# Nanobody substitutions against an Actinophytocola phosphohistidine phosphatase

The target was a phosphohistidine phosphatase from Actinophytocola, possibly a single domain of the protein. Its site comprised a strand, a helix and adjoining loops.

Target sequence: MDRILVVVRHAKSDWQHDLVDEERPLAPRGRREAPLIGPWVAANVGDLDLVVCSTAVRTRETLALSGLAAATTRFDERVYAAAYQDLMSVLDEVPDDVARTAVIGHNPGLSDLVRVLTNEPVELKTAAVAVLTWRGGWPDVWSRRASLVSHATLRG

Starting nanobody (VHH) sequence: QVQLVESGGGLVQAGGSLRLSCAVSGRTFGISAIGWFRQAPGKEREFVATIIVKYDVPLYADSVKGRFTISRDTAKNMVFLQMNSLKIEDTALYYCAVQAKRSEEYSLRASGYDYWGQGTQVTVSS

Residues were numbered sequentially along each chain, without an antibody numbering scheme. All structures, and all effects derived by comparing them, were computed rather than measured.

In the starting model, binder CDR3 residues E104, Y106 and L108 formed backbone hydrogen bonds with target F75, T73 and A71, respectively. Binder I52, Y55, V57 and Y106 gathered around target F75, and CDR2 also reached the helix at target R60 and A64. Each mutant was built on and compared with the template, meaning the best design at that point.

1. Binding was evaluated for E105H, L108I and R109W together, which were predicted to hurt it severely. In the template, binder E105 lay against target T72 and R74, binder L108 against target A69 and A70, and binder R109 grazed target A71. The mutant could not be placed reliably on the target, and no single substitution could be blamed.

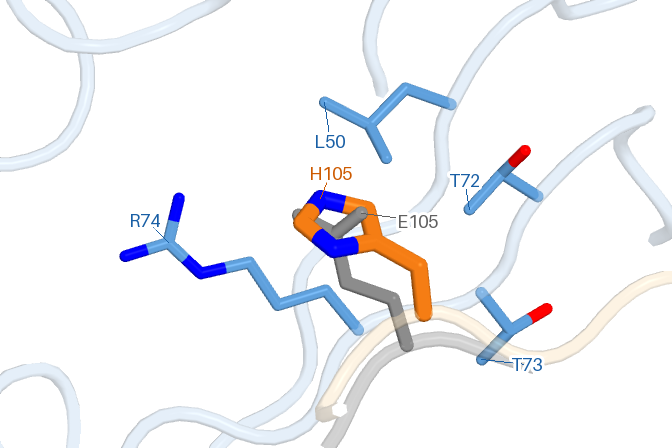
E105H near target L50, T72, T73 and R74, with the old side chain in gray, the new one in orange and target residues in blue. Only one of the repeated predictions is pictured each time, with dashes for its possible hydrogen bonds; only those that persist from model to model count as bonds in the text.

2. Introduced into the binder, E105Y gave a predicted affinity that was about the same. Tyrosine kept the contacts with target T72 and R74 and reached target L50, while binder Y55 gained a backbone hydrogen bond to target R60. These additions may have only offset the loss of a negative charge near target R74. The template stayed as it was.

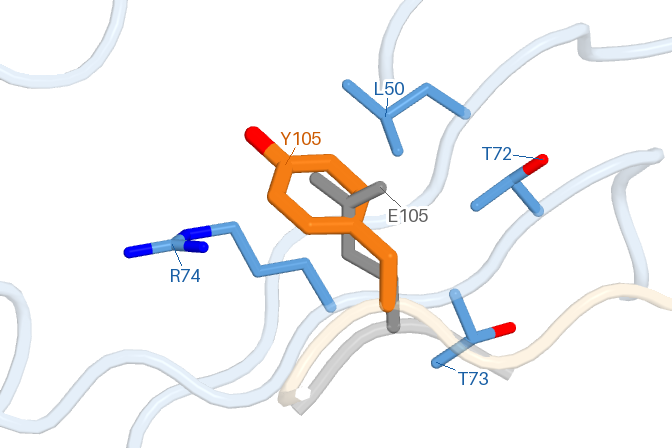
E105Y beside target L50, T72, T73 and R74.

3. The combination of I52L, Y55G and S107G was flagged for a large predicted affinity loss. Binder I52 and Y55 had both rested on target F75, with Y55 also covering target T55 and R60, whereas binder S107 had only brushed target A71. No dependable binding mode emerged. Removing the tyrosine ring plausibly opened a gap, but its effect was not isolated.

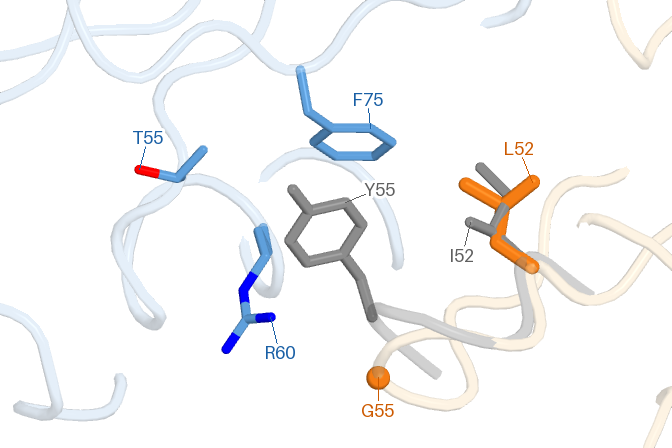
Y55G and I52L overlaid on the template's pose, with target T55, R60 and F75.

4. The computed verdict on L59N was reduced binding. Binder L59, in CDR2, had made only glancing contact with target L63, L68 and T73, and the mutant's placement was uncertain. A polar amide was probably a poor replacement for leucine beside this largely nonpolar patch.

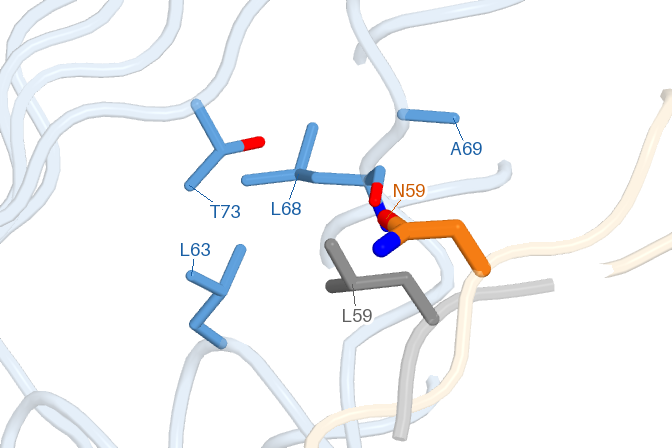
L59N near target L63, L68, A69 and T73.

5. The Y106E mutant was predicted to associate with the target far less readily than the template. Binder Y106 had paired its backbone with target T73 and set its ring against target F75. With glutamate, no reliable complex was found, suggesting that a charged side chain could not replace the ring against phenylalanine.

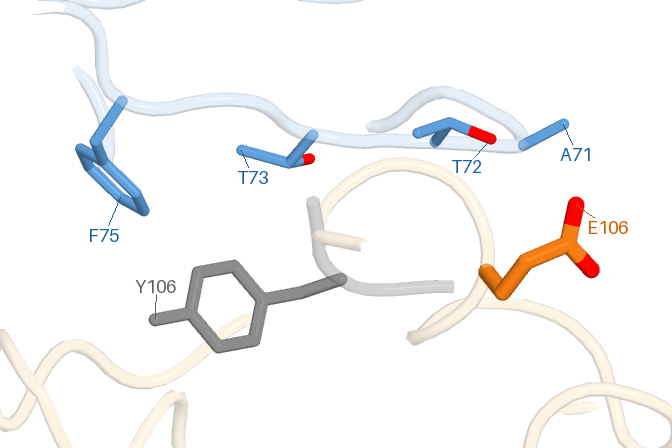
Y106E overlaid on the template's pose, with target A71, T72, T73 and F75.

6. Binding was evaluated for L108Q, which was predicted to help. Leucine had rested on target A69 and A70. Glutamine kept the A70 contact and the backbone pairing with target A71, and added a hydrogen bond to the A70 backbone. An amide seemed to suit a loop whose small side chains left its backbone accessible. Binder D62 also no longer sat near the like-charged target D47. L108Q entered the template.

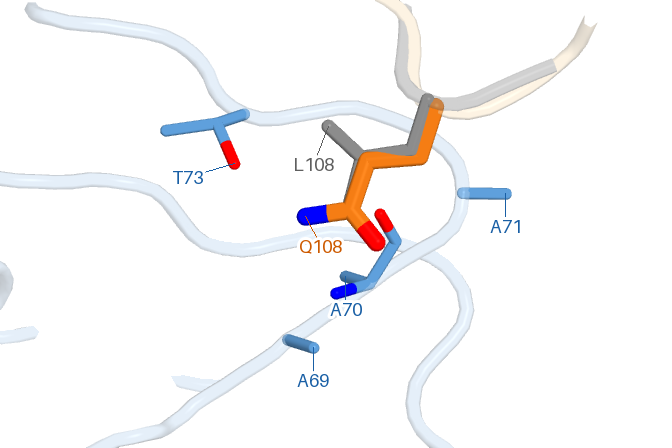
L108Q beside target A69, A70, A71 and T73.

7. Introduced alone, S107G gave a predicted affinity that was severely compromised. Binder S107 had scarcely reached target A71, so its contacts did not explain why the mutant lacked a credible placement. Glycine may have loosened the CDR3 segment that paired with the target backbone.

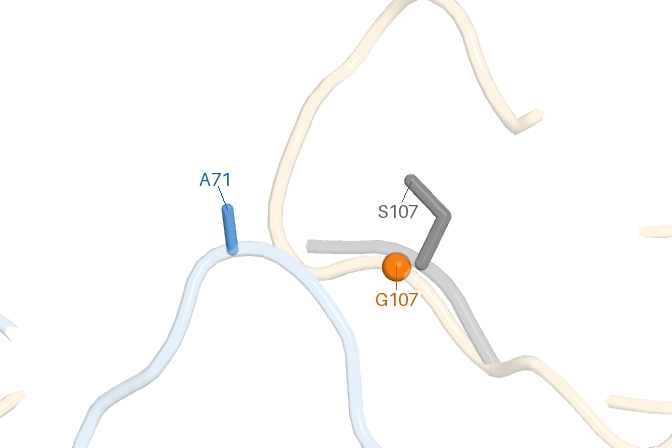
S107G near target A71.

8. E105D was flagged for a predicted affinity gain. Aspartate kept glutamate's contacts with target T72 and R74 and added a salt bridge to R74, while binder E104 came to rest against target F75. The charge was unchanged, so the shorter side chain probably held it in a better position for the arginine. E105D was carried forward.

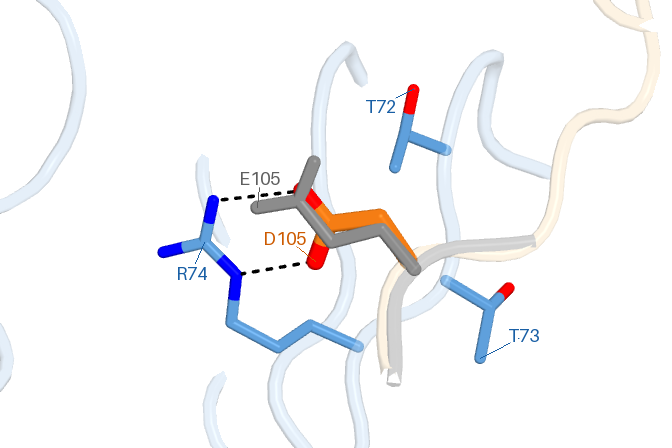
E105D beside target T72, T73 and R74.

9. The computed verdict on Y55T, L59Y and Y106H together was greatly reduced binding. Binder Y55 had covered target T55, R60 and F75, binder L59 had by now settled against target L63 and T73, and binder Y106 had engaged target T73 and F75. The mutant had no trustworthy placement. Altering two partners of target F75 was a plausible cause, although the three effects could not be separated.

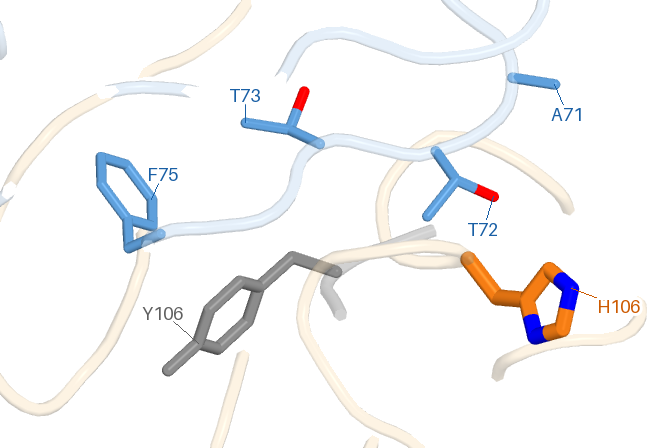
Y106H overlaid on the template's pose, with target A71, T72, T73 and F75.

10. The mutant carrying I52W, Y106H and Q108W was expected to associate far less readily than the template. Binder I52 and Y106 had flanked target F75, and binder Q108 had lain along target A70 and A71. No convincing complex was obtained. Two bulky tryptophans may have crowded the interface, or histidine may have covered target F75 poorly.

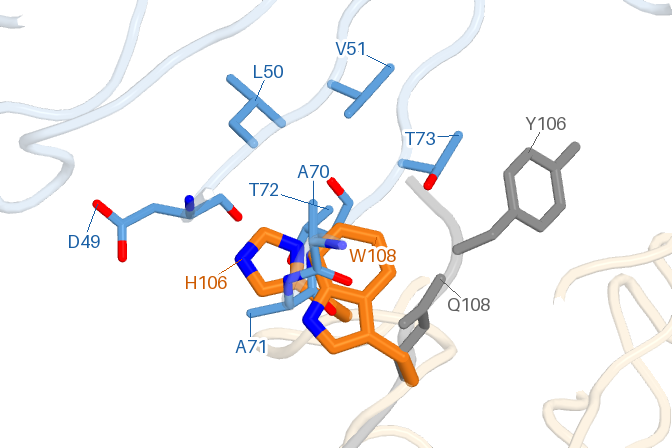
Y106H and Q108W overlaid on the template's pose, with target D49 to V51 and A70 to T73.

11. Binding was evaluated for S32G, which helped in the prediction. Neither residue at this CDR1 position touched the target consistently, so the effect was presumably indirect. Binder Y55 gained a backbone hydrogen bond to target R60, and binder V57 gained contact with target F75. Against that, binder E104 lost its packing with target F75, and binder D62 again approached target D47. S32G joined the template.

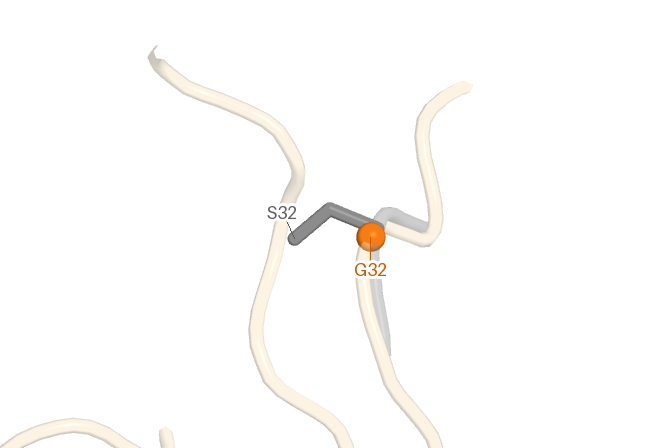
S32G, with no target residue close enough to be drawn.

12. Introduced into the binder, L59F gave a predicted affinity that was compromised. Phenylalanine touched target L63 and T73 as leucine had, but binder Y55 lost contact with target T55, and binder Q108 lost its packing against target A71. The larger ring may have shifted the binder enough to disturb the fit elsewhere.

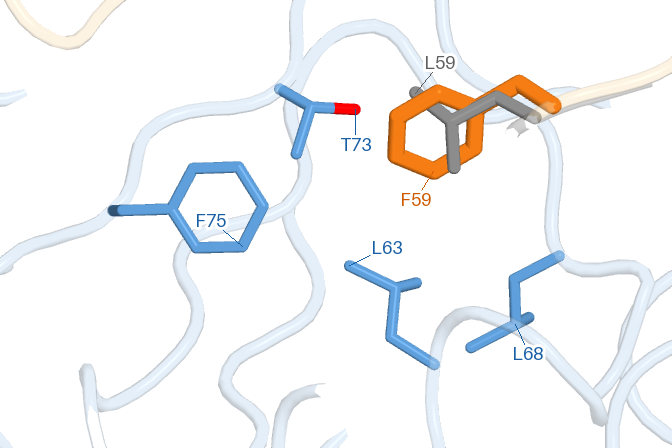
L59F near target L63, L68, T73 and F75.

13. The combination of P58I, K101R and R109V was flagged for a predicted affinity gain. Binder I58 only skimmed target A64, where proline had packed, position 101 still had no lasting target contact, and binder V109 lay against target A71 as arginine had. Elsewhere, new hydrogen bonds joined binder K65 to the backbone of target L65 and binder Q108 to target T73, and binder D62 drew away from target D47. These changes apparently outweighed the looser fit of binder V57 on target A64 and binder L59 on target T73. No substitution could be credited alone, and all three were carried forward.

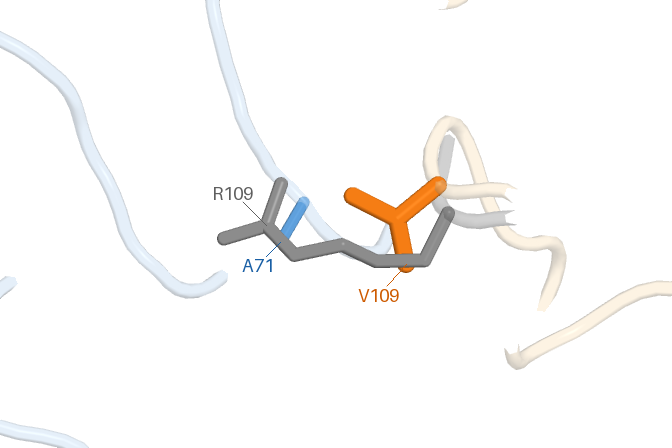
R109V beside target A71.

14. The computed verdict on Y106R was sharply reduced binding. Tyrosine had still paired with target T73 and leaned on target F75, whereas the arginine mutant could not be positioned with confidence. Both charges had now fared badly here, pointing to a need for the neutral aromatic ring.

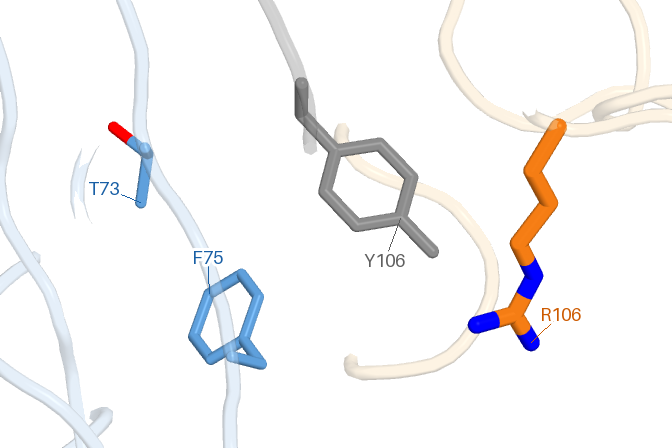
Y106R overlaid on the template's pose, with target T73 and F75.

15. The L59V mutant was predicted to associate much less readily than the template. Leucine had lightly touched target L63, A64 and T73, while valine met target A69 instead. Binder K65 switched its hydrogen bond from the backbone of target L65 to that of G67, binder V57 left target R60, binder I52 reached target T73, and binder D62 returned toward target D47. The shorter, branched side chain seemed to have seated the binder less favorably.

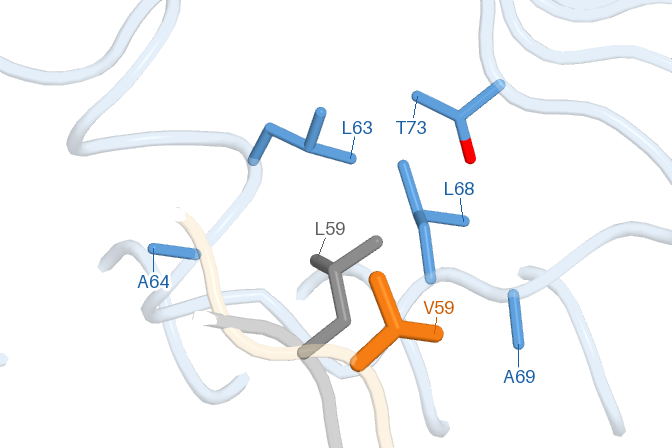
L59V near target L63, A64, L68, A69 and T73.

16. Binding was evaluated for Q108I, which was predicted to hurt it. Isoleucine kept the backbone pairing with target A71 and lay against target A70 and A71, but could not make glutamine's hydrogen bond to target T73. Binder K65 also lost its bond to target L65. As in the comparison with leucine, hydrogen bonding here appeared to be worth more than nonpolar contact.

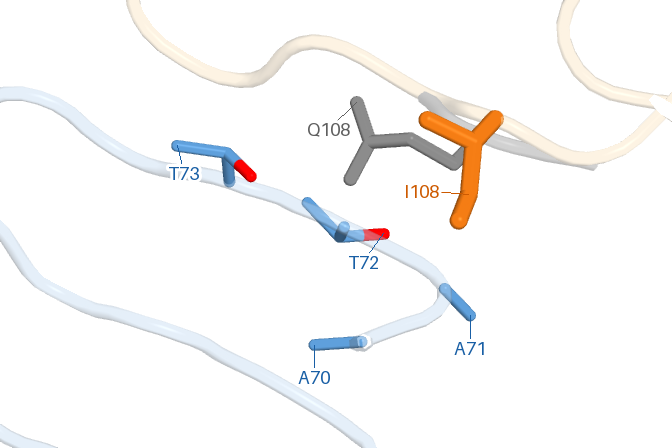
Q108I beside target A70, A71, T72 and T73.

The best design overall was mutant 13, which carried S32G, P58I, K101R, E105D, L108Q and R109V. It was predicted to bind far better than the starting nanobody, and its interface was modelled with confidence.

Final sequence: QVQLVESGGGLVQAGGSLRLSCAVSGRTFGIGAIGWFRQAPGKEREFVATIIVKYDVILYADSVKGRFTISRDTAKNMVFLQMNSLKIEDTALYYCAVQARRSEDYSQVASGYDYWGQGTQVTVSS

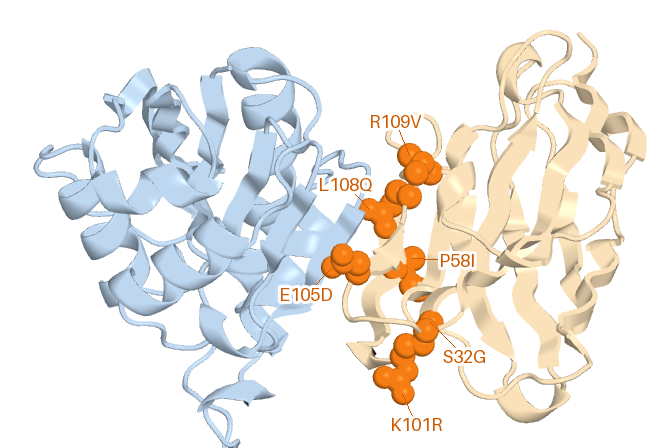
The final complex, with the target in pale blue, the binder in pale orange and side chains that differ from the start as orange spheres.

The predictions favored a binder whose CDR3 backbone, at positions 104, 106 and 108, paired with target F75, T73 and A71. Along that stretch they favored a short acid at 105 for target R74, tyrosine at 106 for target F75, serine over glycine at 107, and a hydrogen-bonding amide at 108. In CDR2, aliphatic I52 and V57 and aromatic Y55 completed the cover of target F75, although none was varied alone. Framework K65 bonded to the target helix, and leucine at binder position 59 outperformed asparagine, phenylalanine and valine despite its light contacts. Glycine at 32 was also favored, as were I58, R101 and V109 as a set.

The predictions disfavored a charge at binder position 106, glycine at 107, aliphatic side chains at 108 and every replacement tried for L59, along with the combinations that altered two partners of target F75 at once.